# Substitutions in a minibinder against a bacterial four-helix bundle protein

The target, a bacterial four-helix bundle protein or one domain of it: MPFLFENLDVYNQSMQLADELTNVAETFPSGKYYLKDQLNRAALSVPNNIAEGNGRFTKNDKMHFFHIARGSAFECVSILELCKRKKLISDAKNQEYKNRIDNVCRMISGLIKSQTKR

The starting minibinder, 72 residues long: MDEWEQFMAKPYQYFKQQKQEFIQKFEEYEQKYGKSDDEGDKEIFAQLFSQLLKQMRQKVRQHYLQLLKQYQ

The site lies across the target's helices. At one end, target Y34, L35, I79 and L82 offer a hydrophobic surface bordered by R85 and K86. The middle holds target F74, V77, S78 and the acidic E75, with H67, S109, I112 and K113 beyond. The binder covers this surface with two helices.

Every structure and binding effect described here is computed, and none is measured. Each mutant is made from, and compared with, the incumbent, meaning the best design so far.

## F49S

What happens when a small, polar serine replaces F49 in the binder's second helix?

Result: F49S is a far poorer predicted binder and is discarded. The phenylalanine nestles among target Y34, L35, Q38 and L82, whereas the mutant cannot be placed reliably on the target. The ring probably serves as a hydrophobic anchor.

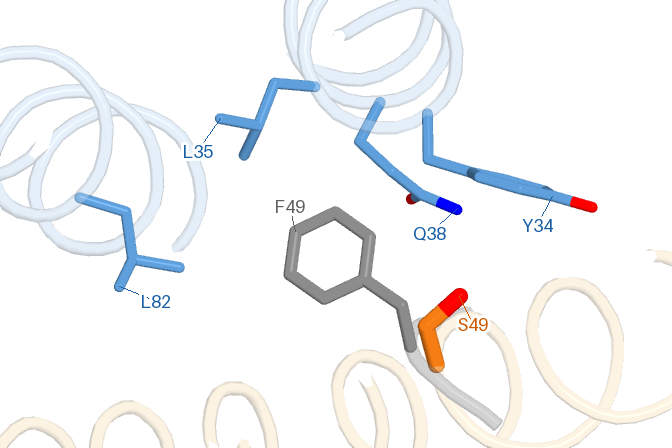
F49S beside target Y34, L35, Q38 and L82, with the old side chain gray, the new one orange and target residues blue. Here and below, any dashes link polar atoms that lie close in one sampled model; a bond that most other predictions lack is treated as absent in the text.

## F22T

How does threonine fare in place of F22, in the binder's first helix?

Result: The mutant is a poorer predicted binder, so the incumbent stays. F22 rests against target S78 and L82, while threonine makes no lasting contact and is probably too short to cover them. Elsewhere, binder A46 meets target Y33, and the backbone hydrogen bond between binder K42 and that tyrosine disappears.

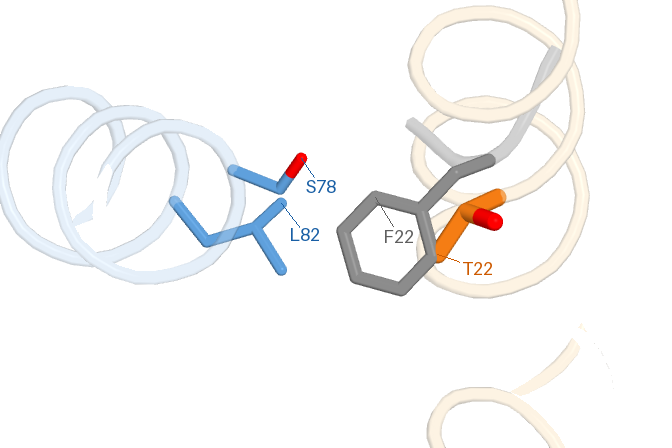
F22T with target S78 and L82.

## L65Q

What follows when polar glutamine replaces L65, late in the binder's second helix?

Result: L65Q is a comparable predicted binder and is not adopted. Leucine lies against target H67, which glutamine only grazes. That contact appears to contribute little.

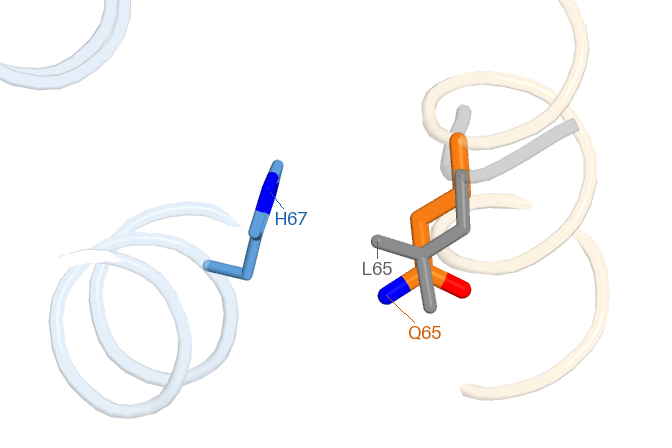
L65Q with target H67.

## F15I

Isoleucine is hydrophobic but smaller than phenylalanine. How does it do at binder position 15, in the first helix?

Result: It gives a poorer predicted binder and is set aside. F15 spans target F74 and V77, but isoleucine reaches only F74, suggesting that the ring's breadth matters. Binder K19 gains a salt bridge to target E81, while binder E27 loses its bridge to target R85.

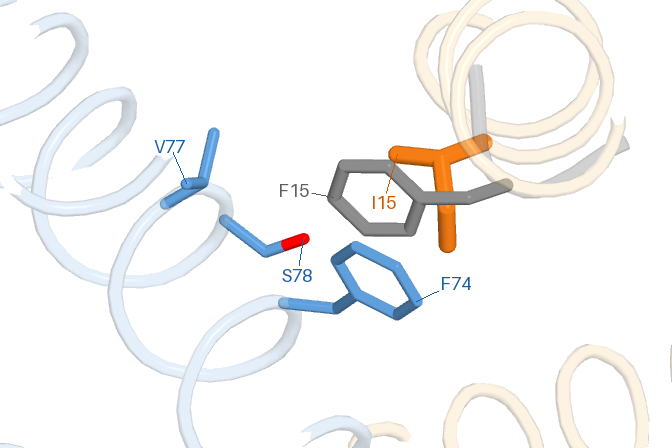
F15I with target F74, V77 and S78.

## W4L

What is the effect of leucine in place of W4, near the binder's N-terminus?

Result: W4L is a poorer predicted binder, and tryptophan stays. The large indole leans on target K113, whereas leucine finds no consistent partner. New contacts, binder Y12 against target D102 and a hydrogen bond from binder E30 to target Y34, apparently do not compensate.

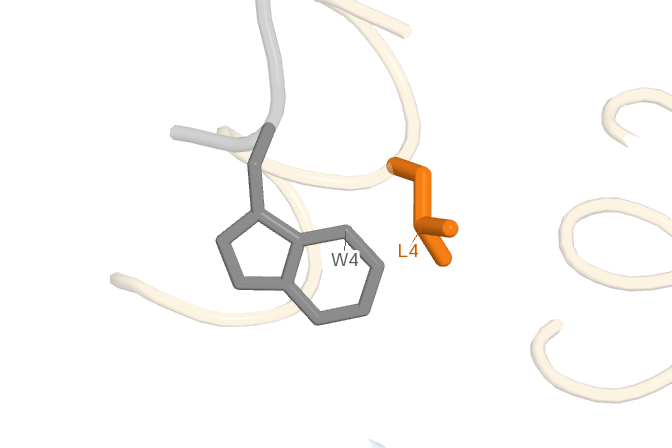
W4L, with the old binder laid onto the new pose.

## F26Y

What does adding a hydroxyl to F26, in the binder's first helix, do?

Result: The tyrosine mutant is a poorer predicted binder and is dropped. It keeps the ring's contacts with target Y34, L82 and K86 and adds a hydrogen bond to Y34, although binder K42 loses its bond to target Y33. One possibility is that removing water from the hydroxyl costs more than the new bond returns.

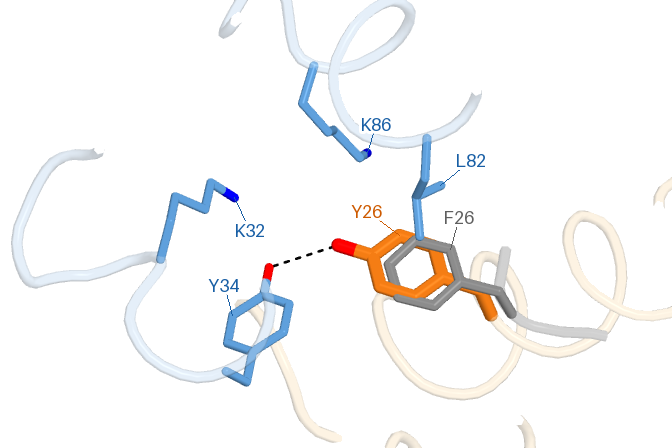
F26Y with target K32, Y34, L82 and K86.

## F49V

How does a small hydrophobic residue, valine, perform at binder position 49?

Result: F49V is a much poorer predicted binder, leaving the incumbent in place. Valine holds none of the ring's contacts with target Y34, L35, Q38 and L82. Taken with F49S, this suggests that the position needs bulk and reach, and that hydrophobicity alone is insufficient.

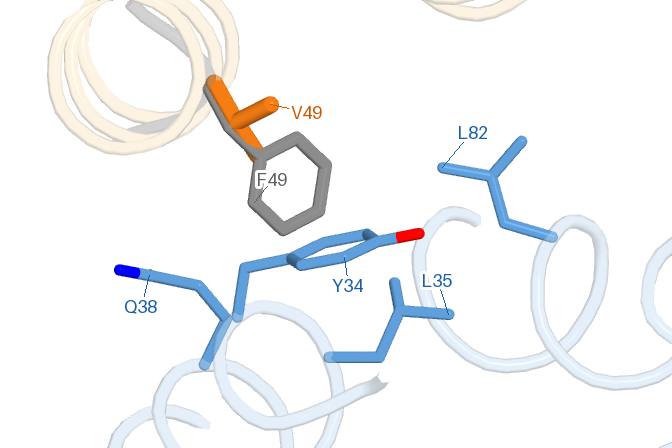
F49V with target Y34, L35, Q38 and L82.

## Y64I

What comes of exchanging Y64, in the binder's second helix, for isoleucine?

Result: A poorer predicted binder emerges and is not kept. Tyrosine touches target H67 and I112, while isoleucine retains only H67, probably because it lacks the ring's length. Binder R57 also loses its packing against target E75, and binder K42 its bond to target Y33.

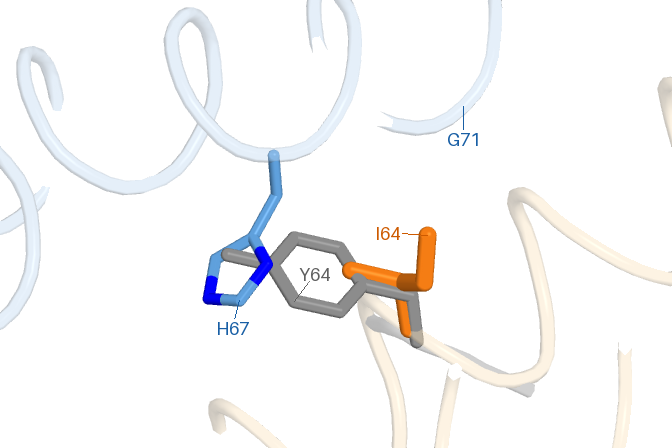
Y64I with target H67 and G71, the old binder laid onto the new pose.

## L53K

How does the design respond to lysine at L53, midway along the binder's second helix?

Result: L53K is a far poorer predicted binder and is rejected. Leucine fits against target Q38 and I79; with lysine, no dependable binding arrangement is found. Burying a positive charge in a spot suited to a hydrocarbon is a likely cause.

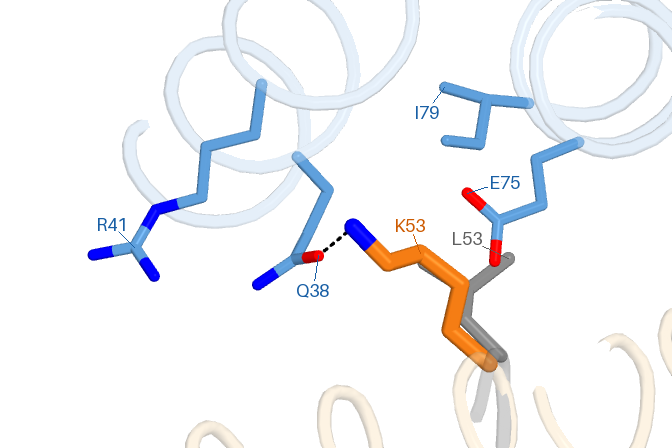
L53K with target Q38, R41, E75 and I79.

## F26W

What if binder F26 grows into tryptophan?

Result: This is a much poorer predicted binder, so phenylalanine remains. The indole still contacts target L82 and K86 and hydrogen-bonds to Y34, but no longer packs against that tyrosine. Binder K42 again loses its bond to target Y33. Both substitutions at position 26 add size and a polar group, so the site seems to prefer a plain phenyl ring.

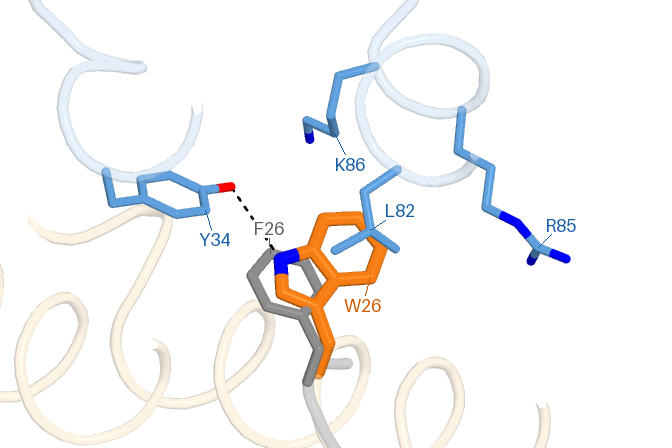
F26W with target Y34, L82, R85 and K86.

## L65A

What does trimming binder L65 to alanine do?

Result: L65A is about as good a predicted binder as the incumbent, which stays. The contact with target H67 vanishes, and binder A46 picks up target Y33. Like L65Q, this implies that the interface depends little on this leucine.

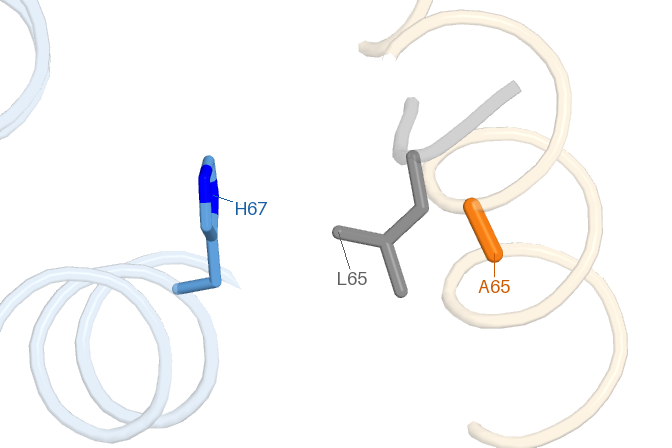
L65A with target H67.

## Y64F

What happens when binder Y64 loses its hydroxyl?

Result: Y64F is a better predicted binder and becomes the incumbent. Phenylalanine keeps target H67 and I112 and adds R70, while binder L68 now reaches target I112 and binder A46 meets target Y33. Given Y64I, the ring appears useful, and it may settle more easily without a polar tip. The bond between binder K42 and target Y33 is lost here too, so its loss alone is a weak explanation for earlier setbacks.

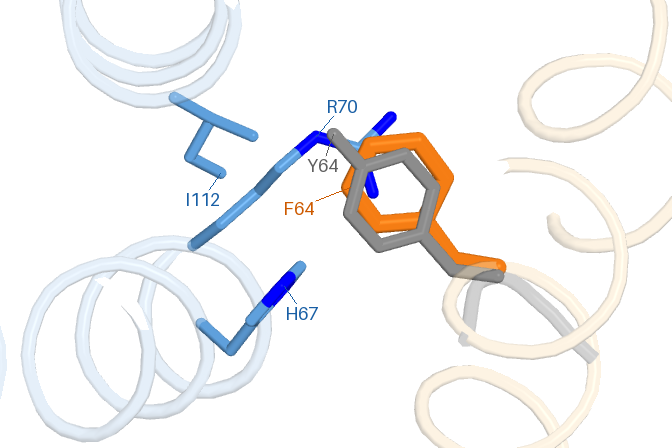
Y64F with target H67, R70 and I112.

## R57K

With F64 in place, how does lysine compare with arginine at position 57 of the binder's second helix?

Result: Lysine makes a far better predicted binder, and Y64F+R57K is the new incumbent. Both residues lie against target E75, form a salt bridge with it and sit near the positive target R41. Lysine also contacts target G71. Its slimmer end may fit more comfortably between the opposing charges.

Elsewhere, binder K42 regains its bond to target Y33 and binder R61 meets target H67, while the recent contacts of binder A46 and L68 lapse. These modest changes do not fully explain so large a gain.

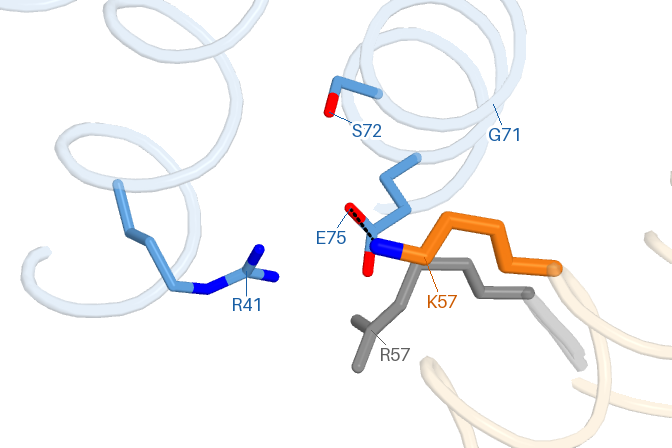
R57K with target R41, G71, S72 and E75.

## K19L

What follows from replacing K19, in the binder's first helix, with uncharged leucine?

Result: K19L is a similar predicted binder and is not carried forward. Leucine preserves the contact with target S78 and removes a positive charge near target K98. However, binder I23 loses touch with target E81 and L82, so gains and losses may cancel.

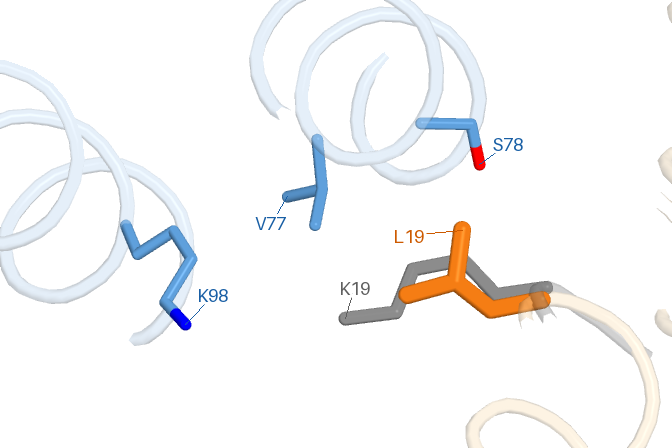
K19L with target V77, S78 and K98.

## Q18E

Glutamate resembles glutamine in shape but is negative. What does it do at position 18 of the binder's first helix?

Result: Q18E is a far poorer predicted binder and is discarded. Neither residue engages the target consistently, so direct contacts offer no explanation. The effect may be indirect, since packing changes along the helix: binder F7, P11 and Y12 gain contacts, while binder W4, F15 and K19 lose target S109, V77 and S78, respectively.

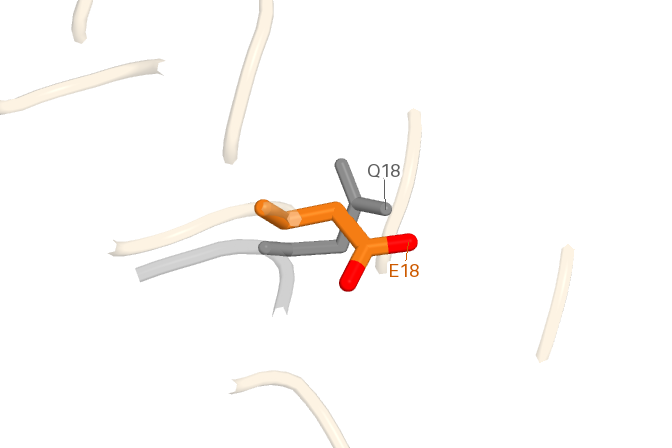
Q18E in close-up.

## F15S

How does serine fare at binder position 15?

Result: The mutant is a much poorer predicted binder, and F15 stays. Serine gives up target F74 and V77, and the binder shifts. Binder W4 moves from target S109 and K113 to I112 and T116, and binder K19 leaves target S78. Together with the milder loss from isoleucine, this suggests that a broad hydrophobic side chain holds the first helix in position.

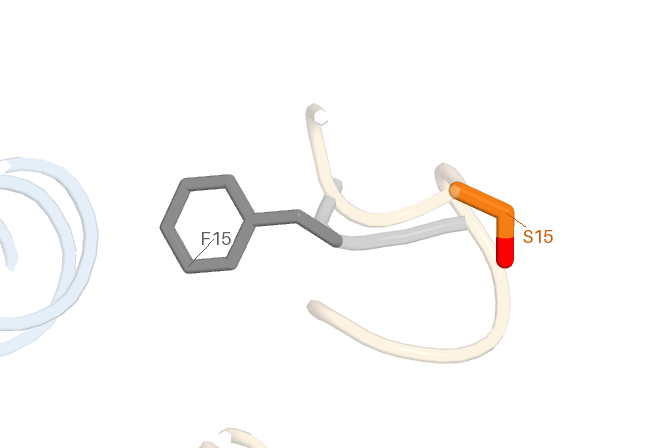
F15S, with the old binder laid onto the new pose.

## M56L

What is the effect of branched leucine in place of flexible M56, in the binder's second helix?

Result: M56L is a roughly equivalent predicted binder, so the incumbent stands. Methionine lies along target E75 and S78, whereas leucine only brushes F74 and S78. Binder K57 gains a contact with target I68 and a hydrogen bond to target S72, which may offset the looser fit.

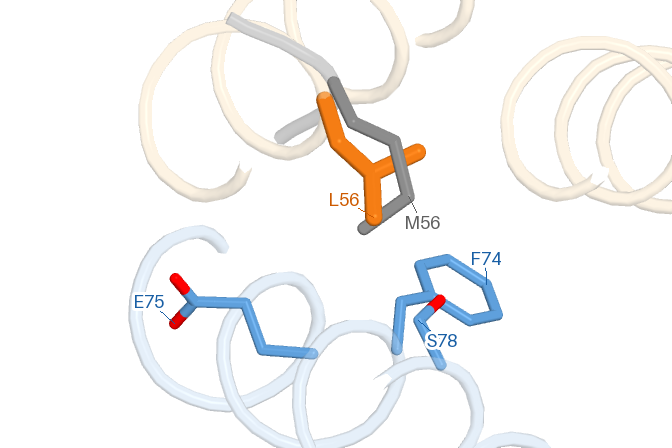
M56L with target F74, E75 and S78.

## H63N

What happens when asparagine replaces H63 in the binder's second helix?

Result: As a predicted binder, H63N is about level with the incumbent and is not adopted. Neither side chain has a regular partner on the target. Binder Y12 gains a hydrogen bond to target D102, and binder K19 is no longer close to target K98, without evident benefit.

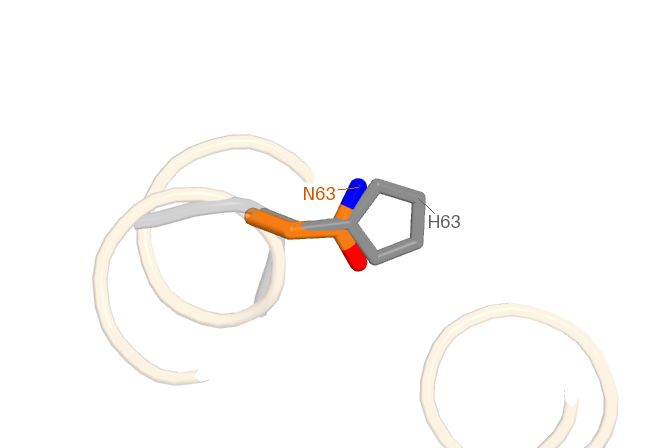
H63N in close-up.

## R61I

How does hydrophobic isoleucine compare with R61 in the binder's second helix?

Result: It yields a comparable predicted binder, and arginine is retained. Isoleucine keeps the contact with target H67 and adds G71, while binder K57 reaches target I68 and S72. The charge at position 61 seems dispensable, and the added contacts bring no clear advantage.

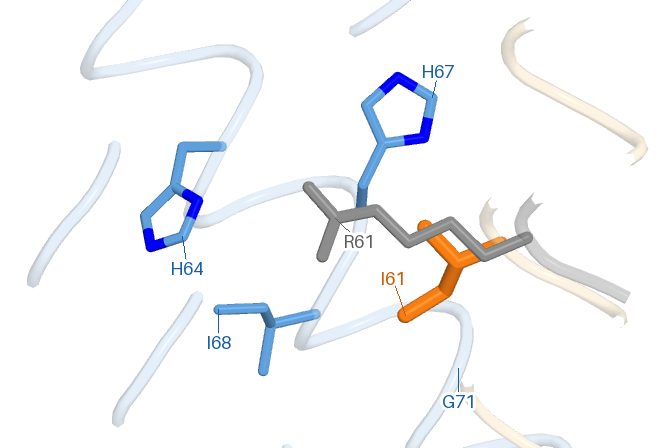
R61I with target H64, H67, I68 and G71.

## R57K+Y64F

The best design overall carries R57K+Y64F. It is a far better predicted binder than the starting design, and its interface is modelled with confidence.

Its sequence: MDEWEQFMAKPYQYFKQQKQEFIQKFEEYEQKYGKSDDEGDKEIFAQLFSQLLKQMKQKVRQHFLQLLKQYQ

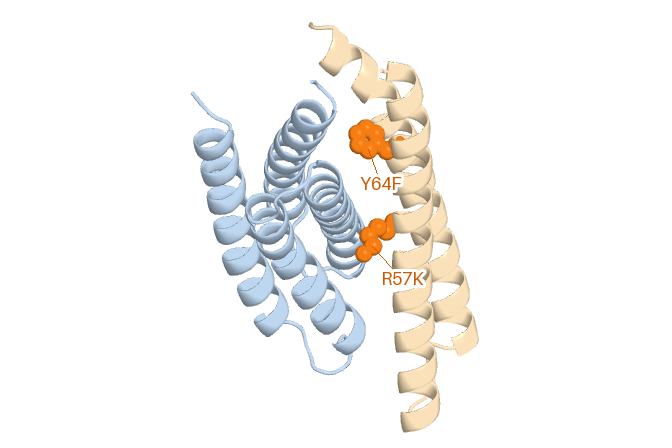
The whole complex, with the target pale blue, the binder pale orange and the side chains of R57K+Y64F as orange spheres.

## What this target wants from a binder

The predictions favor large hydrophobic side chains along both binder helices. Binder F49, L53, F26 and F22 cover the surface around target Y34, Q38, I79 and L82. Binder F15 spans target F74 and V77, and binder W4 reaches target S109 and K113. At binder position 64, phenylalanine is favored over both tyrosine and isoleucine for the patch formed by target H67, R70 and I112.

Beside target E75 and R41, the predictions strongly favor lysine over arginine at binder position 57. Binder E27 and E30 form salt bridges with target R85 and K86, though no mutant tests their worth. Binder positions 19, 56, 61, 63 and 65 tolerate the substitutions tried.

The predictions argue against shrinking the binder's aromatic anchors, placing lysine at 53, or using a larger ring with a polar group at 26, even when it adds a hydrogen bond. They also disfavor glutamate at binder position 18, a reminder that a residue without target contacts is not always free to change.